Designing a minibinder for an Arthrobacter WXG100 protein

The target was a WXG100 family protein from Arthrobacter, annotated as a substrate of type VII secretion. The site was a long, mostly helical surface of leucines and aromatic rings, interspersed with charged side chains.

Target sequence: MDGQAVWRFPDDPGGGVAVQVSAFEAELRRHRDILDDLRRQALSVTLLSWESPAGRSFRTYLWARCAELARTVELLGAAAEELGSYGRLLGEAELLQRQVGL

Starting binder, 92 residues with three helices: KKKKKKKKKKAKLAEKLDKKFSRVETQLRKVRRRLVKTLDVKGLGKLFIRFFNDSDTGNPPDPPDNHSAASFFFRFFSGRFRKFLSLLRFFR

All structures and binding outcomes here came from computer prediction, not from experiment. A script chose the binder's mutations, and each design was compared with the template, meaning the best design up to that point.

1. The first design carried V24N/T38D. In the binder's first helix, Val24 had rested against the target's Glu82 and Leu83, while Thr38 had touched its Glu68 and Leu69 and hydrogen-bonded to Thr72 and the Glu68 backbone. Predicted binding was weaker, and the binder had no reliable placement. Asparagine probably suited the leucine poorly, and aspartate may have been repelled by the glutamate.

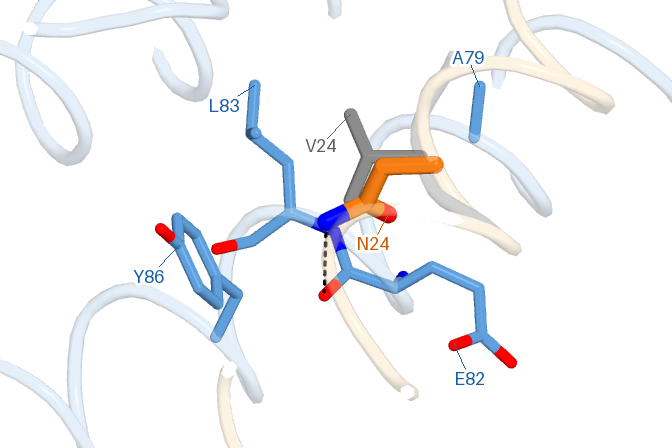
V24N beside the target's Glu82, Leu83 and Tyr86, with the old side chain gray, the new one orange and target residues blue. Only one of the repeated predictions is pictured each time, with dashes for its possible hydrogen bonds; a bond that most other predictions lack is treated as absent in the text.

2. Next came K7Y/P61I. The binder's Lys7, in the first helix, had no regular partner, and its loop residue Pro61 only grazed the target's Trp50. Predicted affinity fell. The position of the binder became uncertain, which such sparse contacts did not explain.

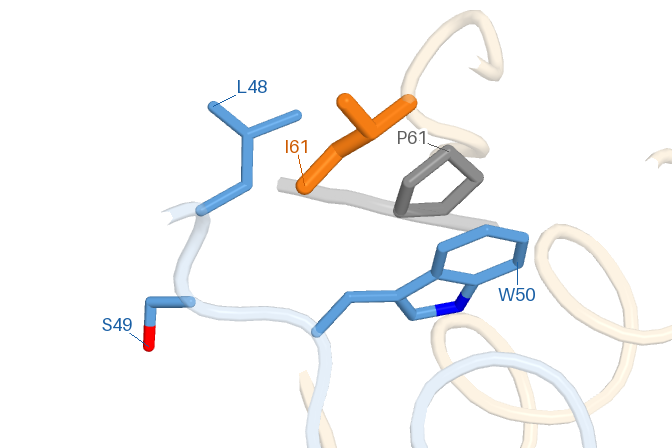
P61I, overlaid on the earlier pose, near the target's Leu48, Ser49 and Trp50.

3. In V24N/R89T, the binder again gave up the valine beside the target's Glu82 and Leu83, along with a third-helix arginine that had no lasting contact. The modelled interaction got weaker, with no dependable pose. Two setbacks now shared V24N, suggesting a need for a nonpolar side chain there, although it was never tested alone.

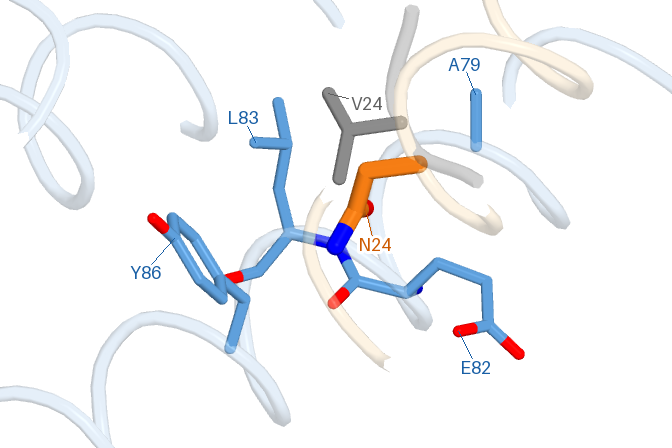
V24N among the target's Ala79, Glu82, Leu83 and Tyr86.

4. E25Q/P60L/D62E changed one first-helix and two loop residues, none in steady contact with the target. Predicted binding stayed about the same, and the template was kept. The binder's Gln25 reached the target's Ala5 and hydrogen-bonded to the backbone of Val6 and Trp7, but the binder's Phe21 lost Trp7. Gains and losses may have cancelled.

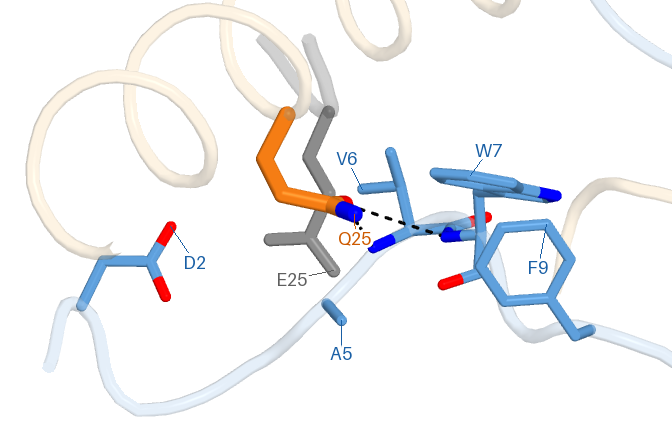
E25Q near the target's Ala5, Val6, Trp7 and Phe9.

5. L28K/F91W altered residues in the first and third helices that both leaned on the target's Phe24; the binder's Leu28 also met the target's own Leu28. The pair was predicted to impair binding. No trustworthy pose emerged. Lysine may have put a charge into an oily patch, and tryptophan may have crowded it.

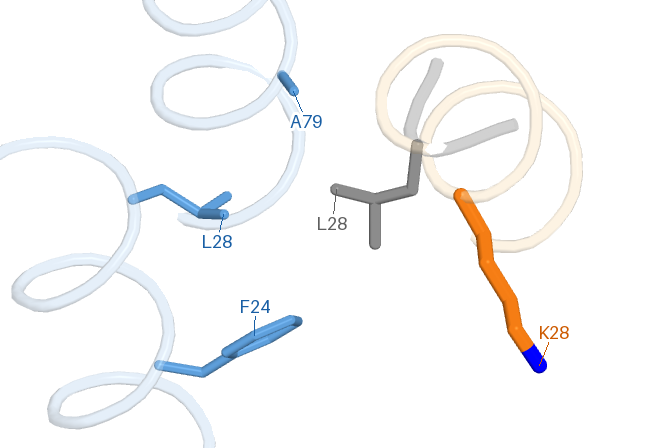
L28K, overlaid on the earlier pose, with the target's Phe24, Leu28 and Ala79.

6. E25S/P61S replaced the binder's uninvolved Glu25 and the proline that brushed the target's Trp50. Predicted affinity hardly moved, so the template stood. Neither serine found a steady partner. Position 25 appeared tolerant, and the proline did not seem essential.

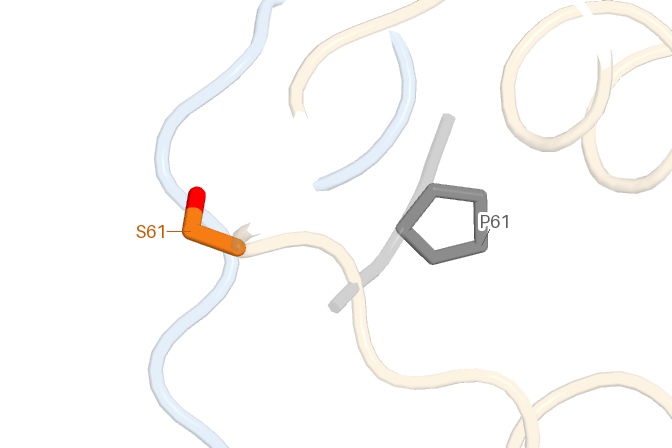
P61S, with the old binder overlaid on the new pose and no target residue close enough to draw.

7. F73M/F90E removed two rings from the third helix. The binder's Phe73 had sat against the target's Leu38, Ala42 and Leu62, and its Phe90 against Trp7. These mutations were expected to hurt, and the binder's placement became unreliable. Glutamate was plausibly a poor fit for nonpolar surroundings, though the loss of Phe73 could also have mattered.

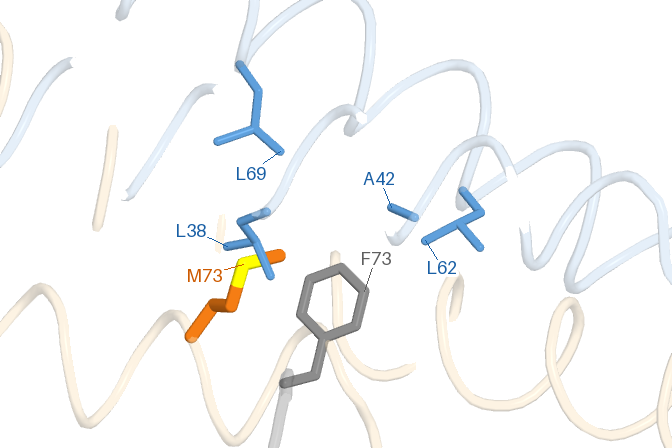
F73M, overlaid on the earlier pose, with the target's Leu38, Ala42, Leu62 and Leu69.

8. Then came F21K/A69R/F90M. The binder's first-helix Phe21 had touched the target's Trp7 and Tyr86; in the third helix, Ala69 had no partner and Phe90 touched Trp7. Predicted binding was stronger, and this became the template. In a shifted pose, Lys21 lay against the target's Tyr86, Arg69 reached its Trp50 and Met90 met its Phe24. The binder's Asp40 also gained a salt bridge to the target's Arg65. Long, flexible side chains can settle against rings, which may have helped, but no single mutation could take the credit.

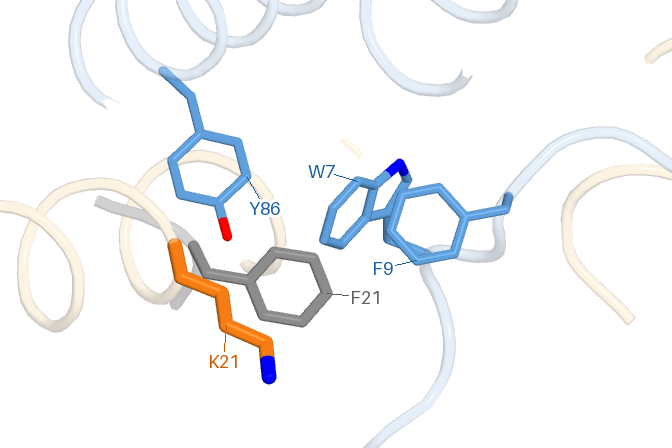
F21K with the target's Trp7, Phe9 and Tyr86.

9. K20Y/L44M/L87H touched each helix. The binder's Lys20 had formed a salt bridge with the target's Glu82 and a hydrogen bond with Ser85. Its Leu44 had contacted the target's Tyr61, and its Leu87 the target's His31 and Leu76. Predicted affinity dropped. Tyr20 lay along the target's Ser85, Tyr86 and Leu89 without either polar bond, Met44 kept Tyr61, and His87 lost Leu76. Losing those bonds or the leucine contact may have been the cost.

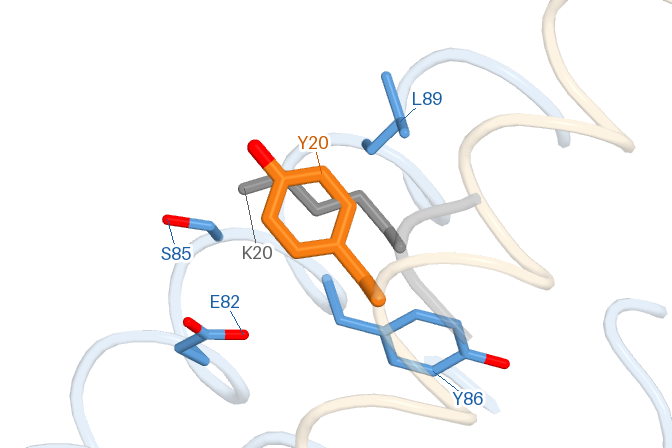
K20Y beside the target's Glu82, Ser85, Tyr86 and Leu89.

10. In R29E/K83T, the binder's first-helix Arg29 had no steady partner, while its third-helix Lys83 had touched the target's Ile34, close to the positive Arg30. The modelled interaction got stronger, and both mutations were carried forward. Thr83 nestled against the target's His31 and Leu35, while Glu29 just skimmed its Ala5, Val6 and Trp7. Relief of charge repulsion was one plausible reason, although the binder's Arg80 now approached the target's Arg65.

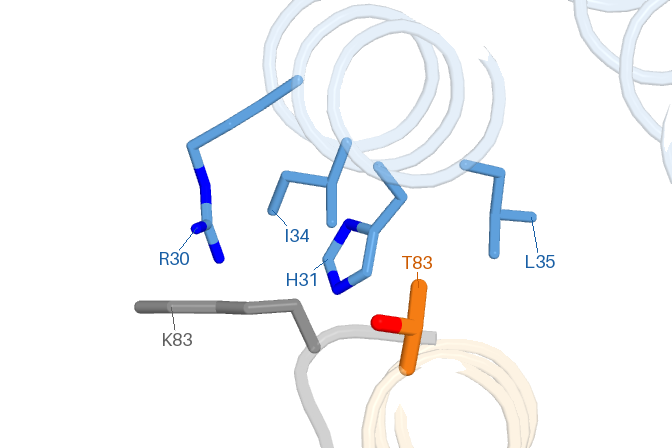
K83T with the target's Arg30, His31, Ile34 and Leu35.

11. F48Y/G79K changed a second-helix ring with no regular contact and a third-helix glycine that only just reached the target's Leu38. The pair was predicted to improve binding and joined the template. Lys79 stretched across the target's Ile34 and Leu38, while Tyr48 still had no partner. Lysine's carbon chain probably covered surface that glycine left bare, and lysine also favors a helix more, but its effect was not isolated.

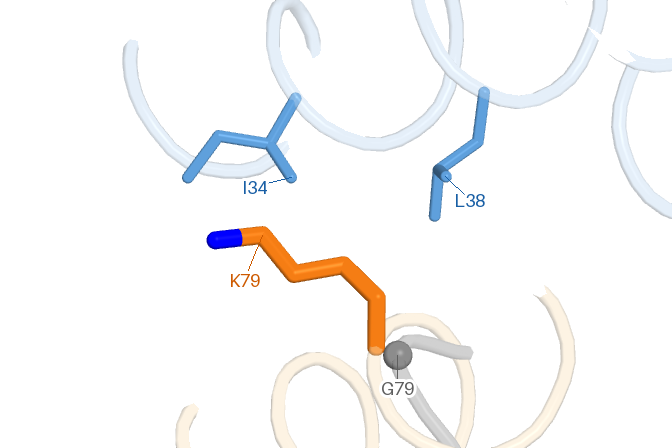
G79K beside the target's Ile34 and Leu38.

12. Q27D/L28F altered neighbors in the first helix. The binder's Gln27 had lain against the target's Ala79 and Glu82, and its Leu28 against Trp7 and Phe24. Predicted binding was far weaker, leaving no credible pose. Aspartate may have been repelled by the target's Glu82. Both replacements of the binder's Leu28 had now appeared in poorer designs, hinting that size mattered as well as nonpolar character.

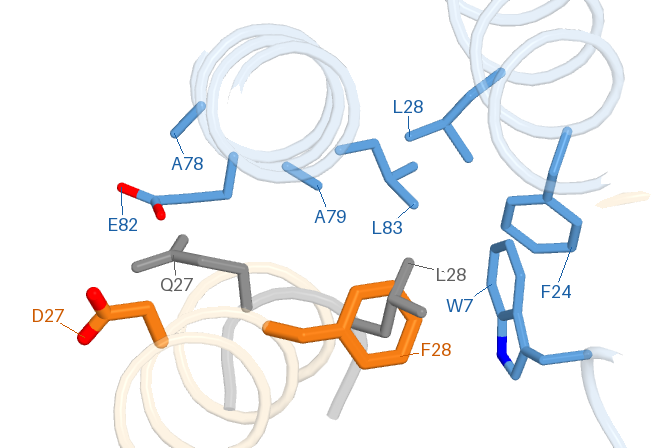
Q27D and L28F, overlaid on the earlier pose, near the target's Trp7, Phe24, Ala79 and Glu82.

13. F76V/M90K struck the third helix. The binder's Phe76 had spanned the target's Leu38, Ala42, Leu62 and Leu69, and its Met90 had met Phe24, Glu27 and Leu28. Predicted affinity fell sharply. The pose moved, leaving Val76 faintly touching the target's Leu38 and Lys90 grazing its Ala5 and Trp7. Valine was probably too short to fill the space, and for a second time a charge at position 90 accompanied a decline.

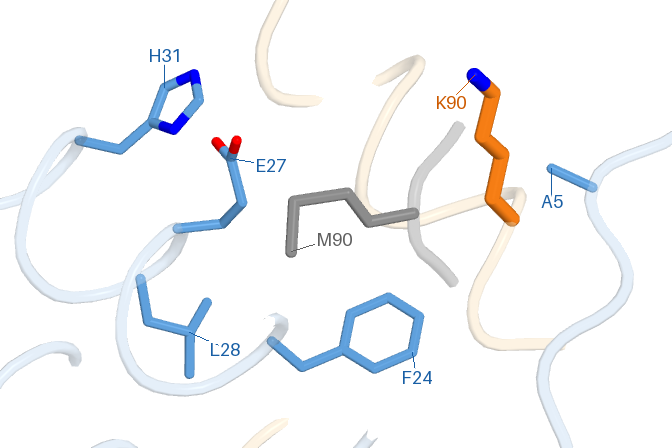
M90K with the target's Phe24, Glu27, Leu28 and His31.

14. K16Q/L44D/N66R again involved every helix. The binder's Lys16 had rested on the target's Leu89, Leu44 now lacked a steady partner, and Asn66 brushed the target's Trp50. The combination was expected to hurt badly. Gln16 scarcely reached Leu89, and neither Asp44 nor Arg66 engaged. As the pose shifted, the binder's Leu47 and Arg69 lost the target's Tyr61 and Trp50, respectively. Aspartate may have unsettled the second helix, but the contacts left the cause unclear.

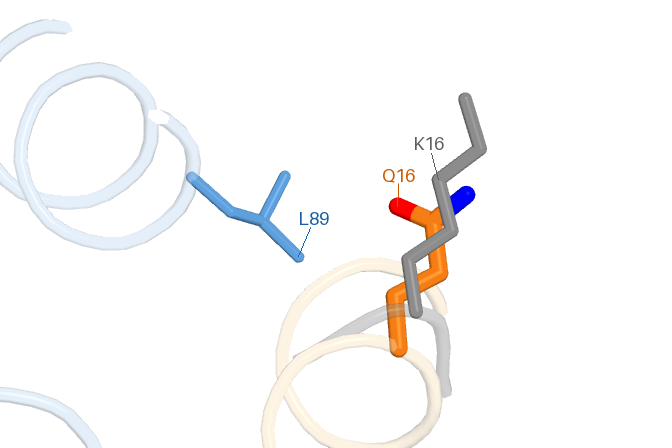
K16Q next to the target's Leu89.

15. In R23H/F51V, the binder's first-helix Arg23 had been at the edge of the target's Glu82, and its second-helix Phe51 had lain against Ser57, Phe58 and Tyr61. The modelled interaction got much weaker. In an altered pose, His23 met the target's Glu82, but Val51 only skimmed its Ala54. The likelier cause was that valine could not stand in for a ring among aromatic neighbors.

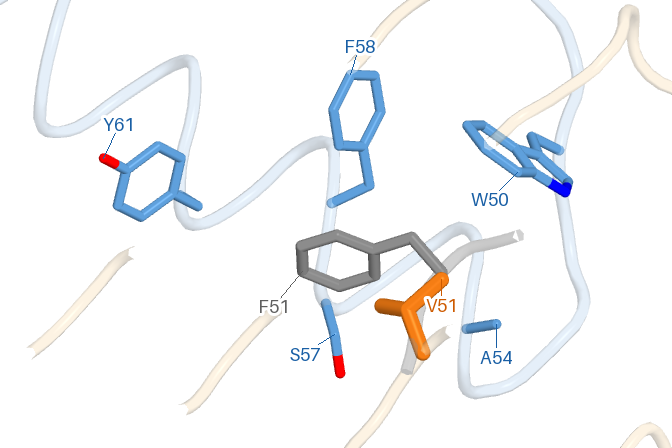
F51V with the target's Ala54, Ser57, Phe58 and Tyr61.

16. K21Y/R34A changed the first helix. The binder's Lys21 had touched the target's Phe9 and Tyr86, and its Arg34 had run along Arg71, Thr72 and Leu75, despite sharing Arg71's charge. The pair was predicted to impair binding severely. The binder took a different pose, with Tyr21 keeping only the target's Tyr86 and Ala34 only its Thr72. Arginine's reach may have outweighed the repulsion, or a ring at position 21 may have fitted less well than lysine.

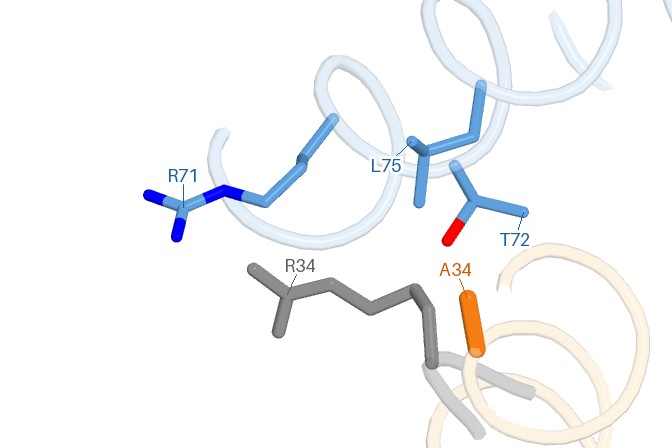
R34A beside the target's Arg71, Thr72 and Leu75.

The best design overall was design 11, carrying F21K/R29E/F48Y/A69R/G79K/K83T/F90M. Its predicted binding was far stronger than that of the starting binder, and its interface was modelled with confidence.

Final sequence: KKKKKKKKKKAKLAEKLDKKKSRVETQLEKVRRRLVKTLDVKGLGKLYIRFFNDSDTGNPPDPPDNHSRASFFFRFFSKRFRTFLSLLRMFR

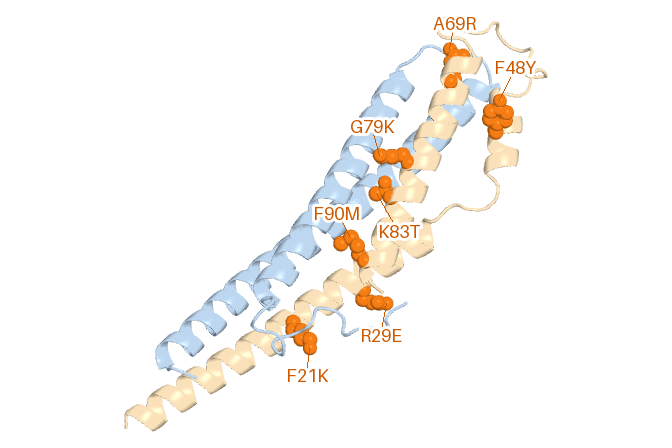
The final complex, with the target pale blue, the binder pale orange and side chains that differ from the start as orange spheres.

What did this target want? Mutations always came in groups, so each preference remained an inference. Along the binder's first helix, the predictions favored aliphatic side chains at Leu13, Leu17, Val24, Leu28 and Val31, covering the target's Leu75 to Ala93 stretch and its Trp7 and Phe24. Between them they favored long polar residues: Lys20 bonding to the target's Ser85, Lys21 by its Phe9 and Tyr86, Gln27 by its Glu82 and Arg34 along its Leu75.

In the middle of the binder, the predictions favored rings, notably Phe51 against the target's Phe58 and Tyr61, and Phe76 among its Leu38, Leu62 and Leu69. Along the third helix, they also favored Arg69 reaching the target's Trp50, Lys79 across its Ile34, a small neutral Thr83 by its His31, and nonpolar Leu87, Met90 and Phe91 over its Leu76 and Phe24.

The changes to avoid, by the same predictions, were charges at binder positions 28 and 90, asparagine at 24, aspartate facing the target's glutamates, extra bulk at 28, and shorter side chains at 34, 51 and 76.